Editing a nanobody against a Rubinisphaera gamma-glutamylcyclotransferase family protein

The target was a gamma-glutamylcyclotransferase family protein from Rubinisphaera, possibly one domain of it.

Target sequence: MADATTEYLFVYGTLKRGFCREIALSGQHFVAEVATQPEFHLVDCGSYPGLMRQQPGRSIRGELFAIQPRLWNKLDKIEGTDIGLYRRIPVQLLAPYDNLVVQTYEYLGNPASLRDCGDCWTKQKSG

Starting nanobody, numbered sequentially along the chain: DVQLQASGGGSVQAGGSLRLSCVASQNISGFPILGWYRQVPGSQRERVALIINDFRDYAGSVEGRFTISRDNAKNSIYLQMNNLKPEDSAVYYCRAADNGVYWGQGTQVTVSS

Computed backbone of the complex, before any changes:
Amino acid sequence: MADATTEYLFVYGTLKRGFCREIALSGQHFVAEVATQPEFHLVDCGSYPGLMRQQPGRSIRGELFAIQPRLWNKLDKIEGTDIGLYRRIPVQLLAPYDNLVVQTYEYLGNPASLRDCGDCWTKQKSG
Amino acid sequence: DVQLQASGGGSVQAGGSLRLSCVASQNISGFPILGWYRQVPGSQRERVALIINDFRDYAGSVEGRFTISRDNAKNSIYLQMNNLKPEDSAVYYCRAADNGVYWGQGTQVTVSS
Repeated sequence: MADATTEYLFVYGTLKRGFCREIALSGQHFVAEVATQPEFHLVDCGSYPGLMRQQPGRSIRGELFAIQPRLWNKLDKIEGTDIGLYRRIPVQLLAPYDNLVVQTYEYLGNPASLRDCGDCWTKQKSG
Repeated sequence: DVQLQASGGGSVQAGGSLRLSCVASQNISGFPILGWYRQVPGSQRERVALIINDFRDYAGSVEGRFTISRDNAKNSIYLQMNNLKPEDSAVYYCRAADNGVYWGQGTQVTVSS
């Protein structure tokens, strides 16, 4: 069985299984729970998190999905890339997924007053 | 410490088929990523087909023509290559990854028109 084209997405926030925007990935394939190389931090933007580069950084835990390329337009809209809220970037994952070409969404907002979420966004509906 | 032995390459006319095999020296049934890459002289190795847990991934250039499979009892992974094209000519390398990364030594595939 072969897919015509497959691309990989790392998600760490509301797009994860069990989180409020998981339906955006409906019909795509969950591959594994994974983590990034230690070059990021995760900030609490209120109802959603933001992944940002940092040195020194940490590994951020999340989920790897295999997606069809045509979904990128929908995801870009959800992440507000046209208004500069997030941008798509390549991300390096830890072994054994370190040789896959993977993209994620980097938060472009101002982190100055935002709390650090540690290495994992947890479900915080009331939070 | 995991050794991979690739075999099954050879020469074939365009439109033909080949089946590559890769045998591991240890049990690889629990490895999360197994697969095949290929390389032509002067280029980087490129992904051909992977088994990632239960998901099978194929490069667009081989979709519908190649099938990756595994046989856990034989510690082996396979690549069935059908409808071969001259562009498929390369050295094919198997790869297995867990906390470490292990490569086979490669097997040459040559497709003539």

Every structure and binding outcome here is a computer prediction, and none was measured.

The first design combined D57→N in CDR2 with D98→Y in CDR3. The binder's D57 had hydrogen-bonded to and rested against target Y8, while its D98 only grazed target A95 and P96. The pair scored far below the starting sequence. No reliable pose emerged, so the lost charges and the added bulk could not be told apart as causes.

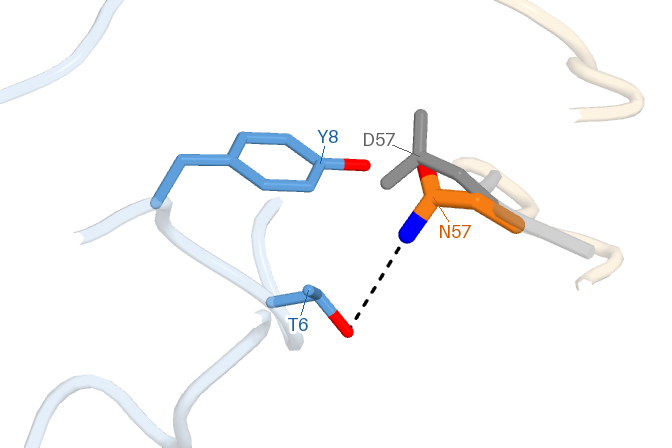
D57→N beside target T6 and Y8, with the old side chain gray, the new one orange and target residues blue, as in all the close-ups. In every panel, a dashed line is a polar contact in that particular model; the discussion ignores those that don't recur across predictions.

I52→F and F55→T both fell in CDR2. I52 had nestled among target Y8, V31, Y97 and L100, and F55 lay against target T6, H29 and A66. The modelled interaction became much weaker, and the binder could not be placed with confidence. A ring may have crowded the first site, while threonine would cover little of the second.

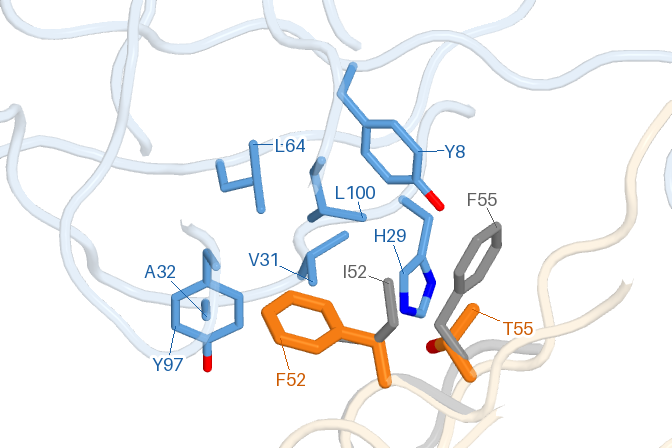
I52→F and F55→T overlaid on the parent's pose, near target Y8, H29, V31 and Y97.

F55→Y added a hydroxyl to that same ring, and A97→S added one to a CDR3 residue touching target P96. Together they were predicted to be harmful. The pose was uncertain, though either hydroxyl might have been costly to bury without a partner.

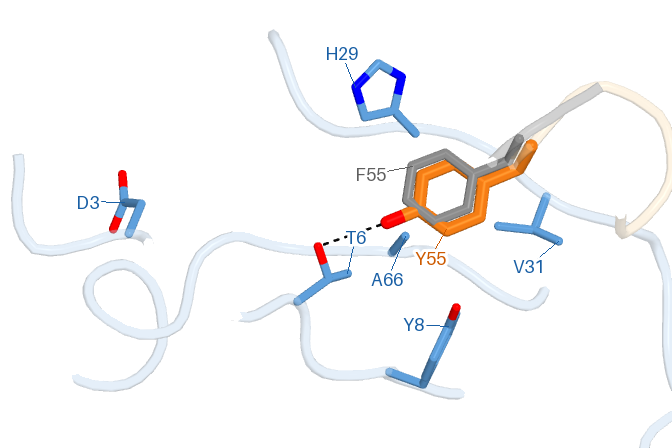
F55→Y with target T6, Y8, H29 and A66.

I52→R and D57→R replaced two residues that both met target Y8. This design landed far below the parent sequence and had no dependable pose. Burying a long, charged side chain in the greasy site around position 52 was a plausible problem, as was reversing the charge at 57.

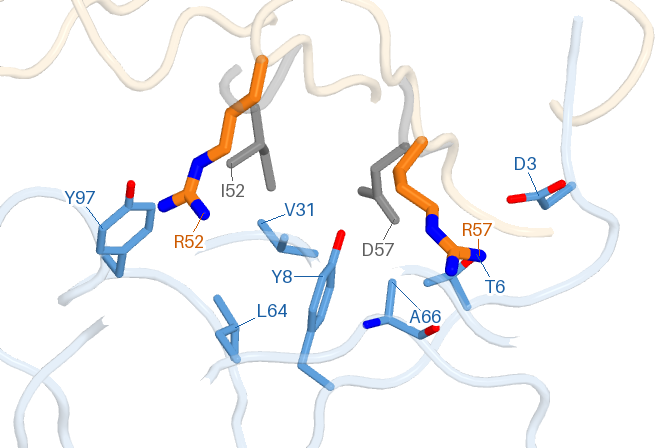
I52→R and D57→R overlaid on the parent's pose, near target T6, Y8, V31 and Y97.

I33→N changed a CDR1 residue that leaned on target P96 and Y97, and V101→T changed a CDR3 residue with no stable contact. The modelled interaction grew much stronger, and this became the parent sequence. N33 hydrogen-bonded to target N99 and the backbone of target P96, and the binder's F55 also reached target Y8. T101 still made no lasting contact, so the likelier explanation was that asparagine satisfied polar groups on the target loop that isoleucine could only cover.

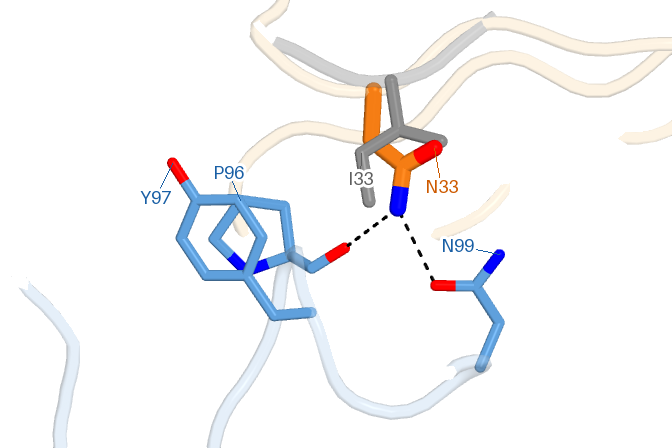
I33→N with target P96, Y97 and N99.

Next came N53→G and F55→L. In CDR2, N53 had hydrogen-bonded to target Y97 and the backbone of target V31, while F55 spanned target T6, Y8, H29 and A66. The result scored far below the parent sequence. Glycine held no contact and leucine kept only H29. The shrunken footprint at 55 could explain the drop, although the lost hydrogen bonds might have contributed.

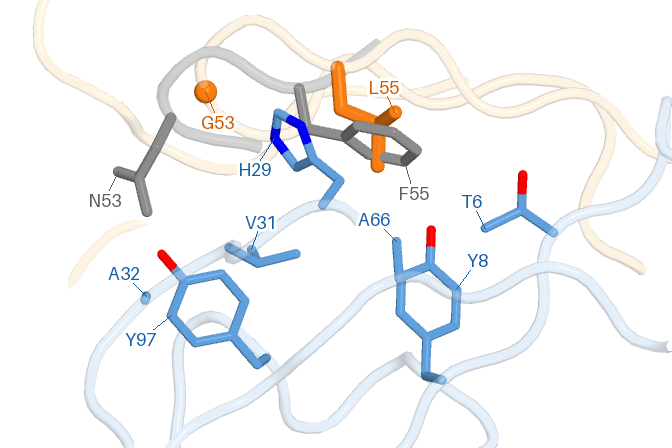
N53→G and F55→L near target H29, V31, A66 and Y97.

F55→M replaced the same ring, alongside D98→N at the binder position skimming target A95 and P96. The modelled interaction weakened. Methionine touched target Y8, H29, V31 and A66 but missed T6, and the binder's I52 lost target V31. The binder's N98 remained peripheral, suggesting that a flexible chain was an imperfect substitute for the flat ring.

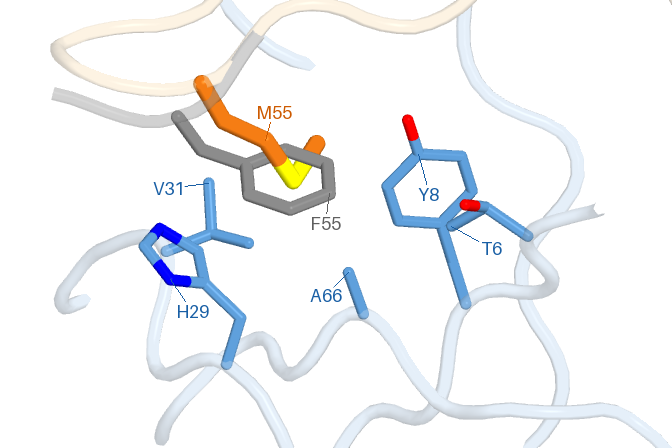
F55→M with target T6, Y8, H29, V31 and A66.

D57→S shortened the binder's partner for target Y8, and R95→Y replaced a CDR3 residue lying against target N99. The combination was predicted to be very harmful. Serine still bonded to Y8 and tyrosine still touched N99, but the pose moved, and the binder's N33 and framework Y37 both lost their hydrogen bonds to N99. The rigid ring may have disturbed that network.

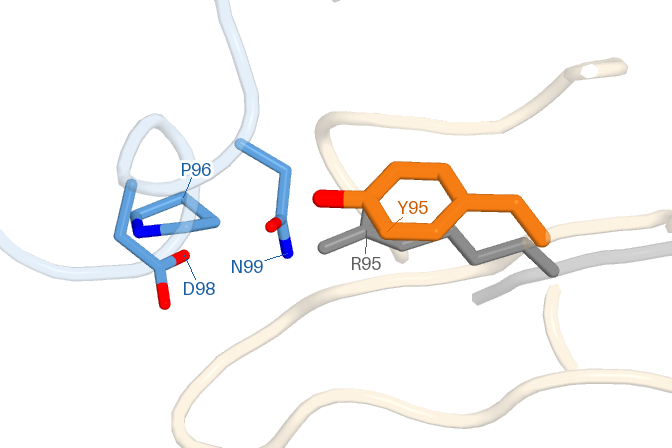
R95→Y with target P96, D98 and N99.

P32→L altered a CDR1 proline resting on target P96, while N53→G removed the bonds to target V31 and Y97. This scored far below the parent sequence. With no trustworthy pose to inspect, one could only suspect that CDR1 relied on proline to hold its shape.

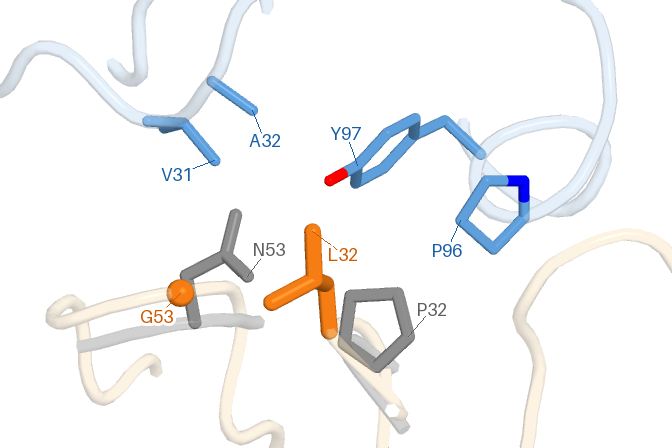
P32→L and N53→G near target V31, P96 and Y97.

N33→L removed the amide bonded to target P96 and N99, and T101→V restored the original valine at a position without steady contact. The modelled interaction got much weaker. Leucine merely touched P96, valine brushed target A95 and D98, and the binder's Y37 lost its bond to target N99. A new bond from the binder's R95 to the P96 backbone apparently could not compensate, which supported a need for polar partners at N99.

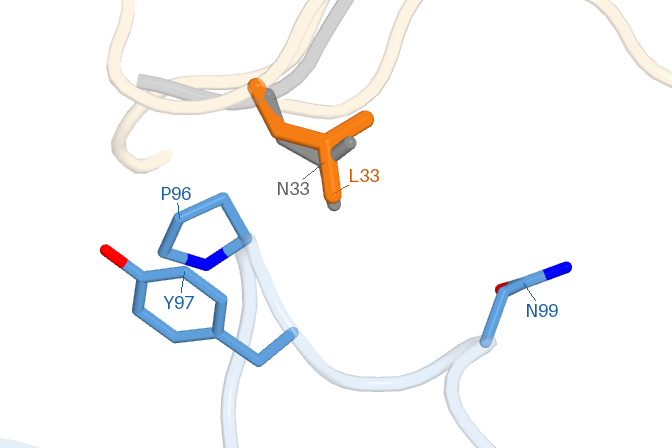
N33→L with target P96, Y97 and N99.

I52→L reshaped the side chain among target Y8, V31, Y97 and L100, and A59→V enlarged a CDR2 residue with no regular contact. The design scored above the parent sequence and replaced it. Leucine kept those neighbours except Y97, valine just reached target D3, and the binder's D57 now rested on target T6. A better fit near the target's N-terminus was possible, but the contacts did not show which edit helped.

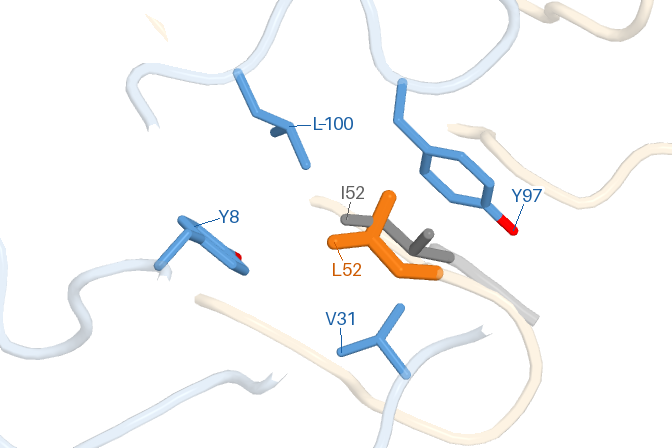
I52→L with target Y8, V31, Y97 and L100.

P32→E was paired with D57→S. The proline had sat on target P96, and the aspartate by now hydrogen-bonded to target T6 and Y8. The edits were predicted to do considerable harm. Glutamate kept P96 and added a bond to target Y97, whereas serine kept only its bond to Y8. Losing proline's rigidity or aspartate's reach and charge may have outweighed the extra contact.

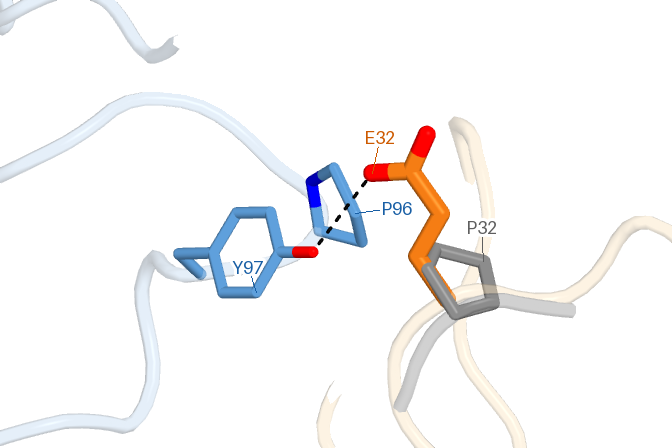
P32→E with target P96 and Y97.

N33→H changed the binder's link to target P96 and N99, and L50→F enlarged a CDR2 residue at the fringe of target Y8 and L100. The score fell far below that of the parent sequence, and no convincing pose formed. Histidine can hydrogen-bond but has a different geometry from asparagine, and either new ring might have been too bulky.

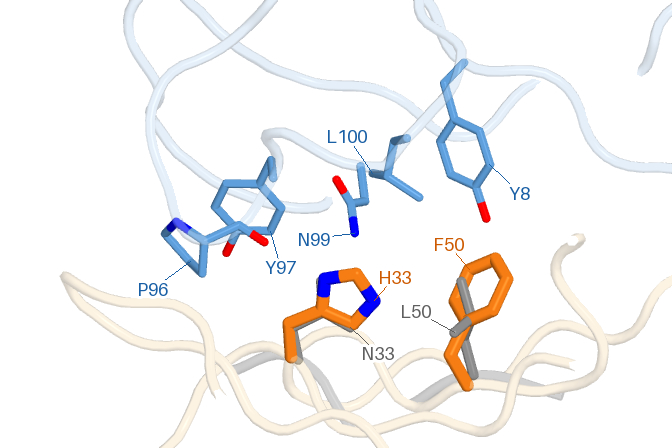
N33→H and L50→F near target Y8, P96, N99 and L100.

L50→F appeared again with L52→E, which replaced the leucine against target Y8, V31 and L100. Here the modelled interaction was much weaker, with an unresolved pose. A carboxylate would be expensive to bury in that hydrophobic patch, although L50→F was also suspect, having featured in both of these designs.

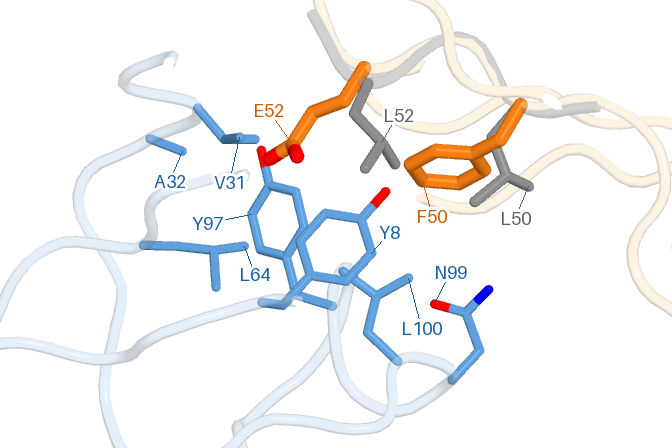
L50→F and L52→E overlaid on the parent's pose, near target Y8, V31, Y97 and L100.

R95→L and D98→N removed two charges from CDR3, where the arginine lay on target N99 and the aspartate grazed target A95 and P96. They were predicted to be helpful and were carried into the new parent sequence. Both positions kept their contacts, while framework Y37 and R47 gained bonds to the backbones of target N99 and T6, respectively. The binder's L52 traded target L100 for Y97, and its D57 and E63 loosened their hold on target T6 and T5. A compact leucine may have let the framework settle closer, but neither edit was tested alone.

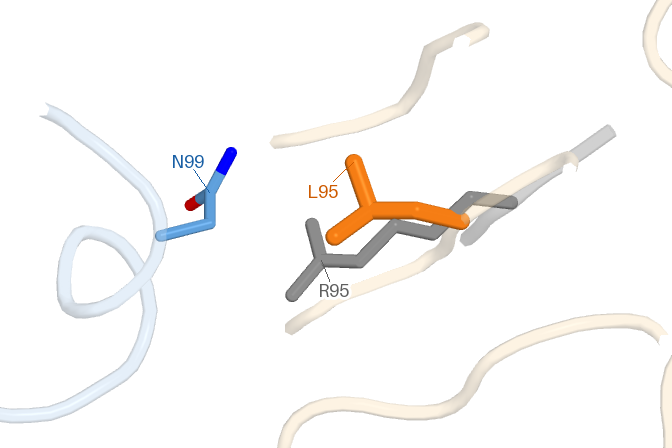
R95→L with target N99.

N53→G, at the residue bonded to target V31 and Y97, was then combined with N99→R, at a binder CDR3 position that scarcely met target A95. The pair was predicted to be harmless, scoring about level with the parent sequence, which was retained. Glycine lost both bonds and arginine stayed marginal. Those bonds therefore seemed dispensable here, shifting suspicion toward F55→L and P32→L in the earlier glycine designs.

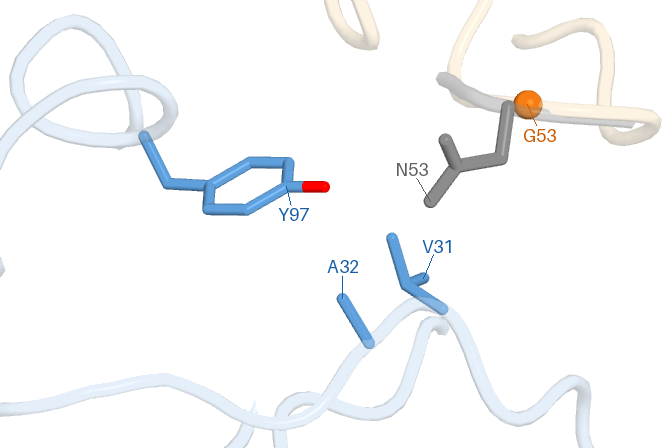
N53→G with target V31, A32 and Y97.

N33→L again removed the bonds to target P96 and N99, this time with L52→I at the site touching target Y8, V31 and Y97. The design scored far below the parent sequence. Isoleucine kept all of those contacts, but L33 now lay on target L100. The binder's Y37 lost a bond to target N99 and its L95 lost touch with it. Although the binder's T101 picked up a bond there, disruption around N99 looked the likelier cause.

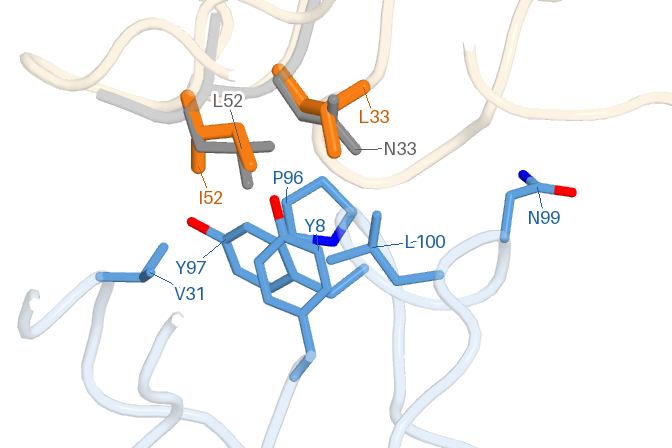
N33→L and L52→I near target Y8, V31, P96, N99 and L100.

D57→N and T101→N changed binder residues that now hydrogen-bonded to target Y8 and D98, respectively. The modelled interaction weakened sharply. Both bonds survived, so the direct contacts explained little. Elsewhere, the binder's Y37 lost the target N99 backbone, and its F55 and V59 slipped off target T6 and T5. The charge at 57 may have mattered, since every design that removed it fared poorly, though always alongside another edit.

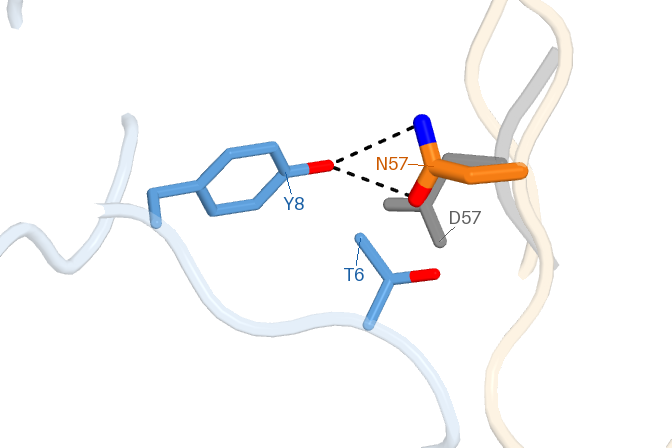
D57→N with target T6 and Y8.

N33→F and T101→Y put rings in place of the binder's hydrogen-bonding partners for target P96, N99 and D98. This was predicted to be strongly harmful. F33 touched target P96, Y97 and L100, and Y101 bonded to the backbones of target P96, D98 and N99. However, the bonds from the binder's N33 and Y37 to target N99 were all gone, suggesting that a larger footprint could not replace that arrangement.

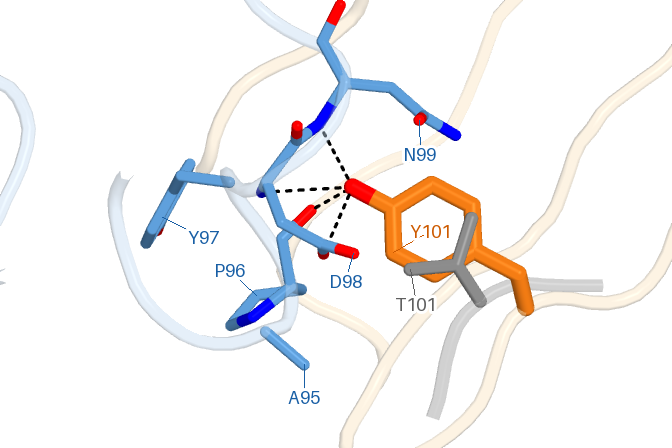
T101→Y with target A95, P96, Y97, D98 and N99.

The best design overall was the one that introduced R95→L and D98→N, on top of I33→N, V101→T, I52→L and A59→V. It scored far above the starting sequence, with a confidently predicted interface.

Final sequence: DVQLQASGGGSVQAGGSLRLSCVASQNISGFPNLGWYRQVPGSQRERVALILNDFRDYVGSVEGRFTISRDNAKNSIYLQMNNLKPEDSAVYYCLAANNGTYWGQGTQVTVSS

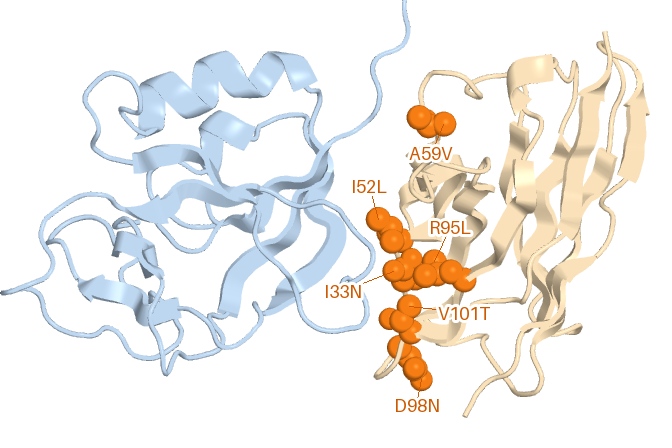
The whole final complex, with the target pale blue, the binder pale orange and side chains that differ from the start as orange spheres.

The predictions favor a binder that meets the target's P96 to N99 loop with well-placed polar groups. Asparagine at binder position 33 and tyrosine at 37 formed the central hydrogen bonds, supported by P32 and A97 against target P96, a compact L95 against target N99, and T101 bonding to target D98. Across the target's Y8, V31 and Y97 patch, they favor a medium aliphatic residue at 52, with phenylalanine at 55 over target T6, H29 and A66, and aspartate at 57 facing target Y8. The binder's R47, V59 and G60 completed the edge along target T5 and T6, while its N53 appeared more negotiable.

Since edits always came in pairs, individual preferences remain inferences. The predictions argue against hydrophobic or ring side chains at binder position 33, charge at 52, rings at 50, 52 or 95, and replacing P32, F55 or D57. They also give no reason to chase extra contacts at the cost of the hydrogen bonds around target N99.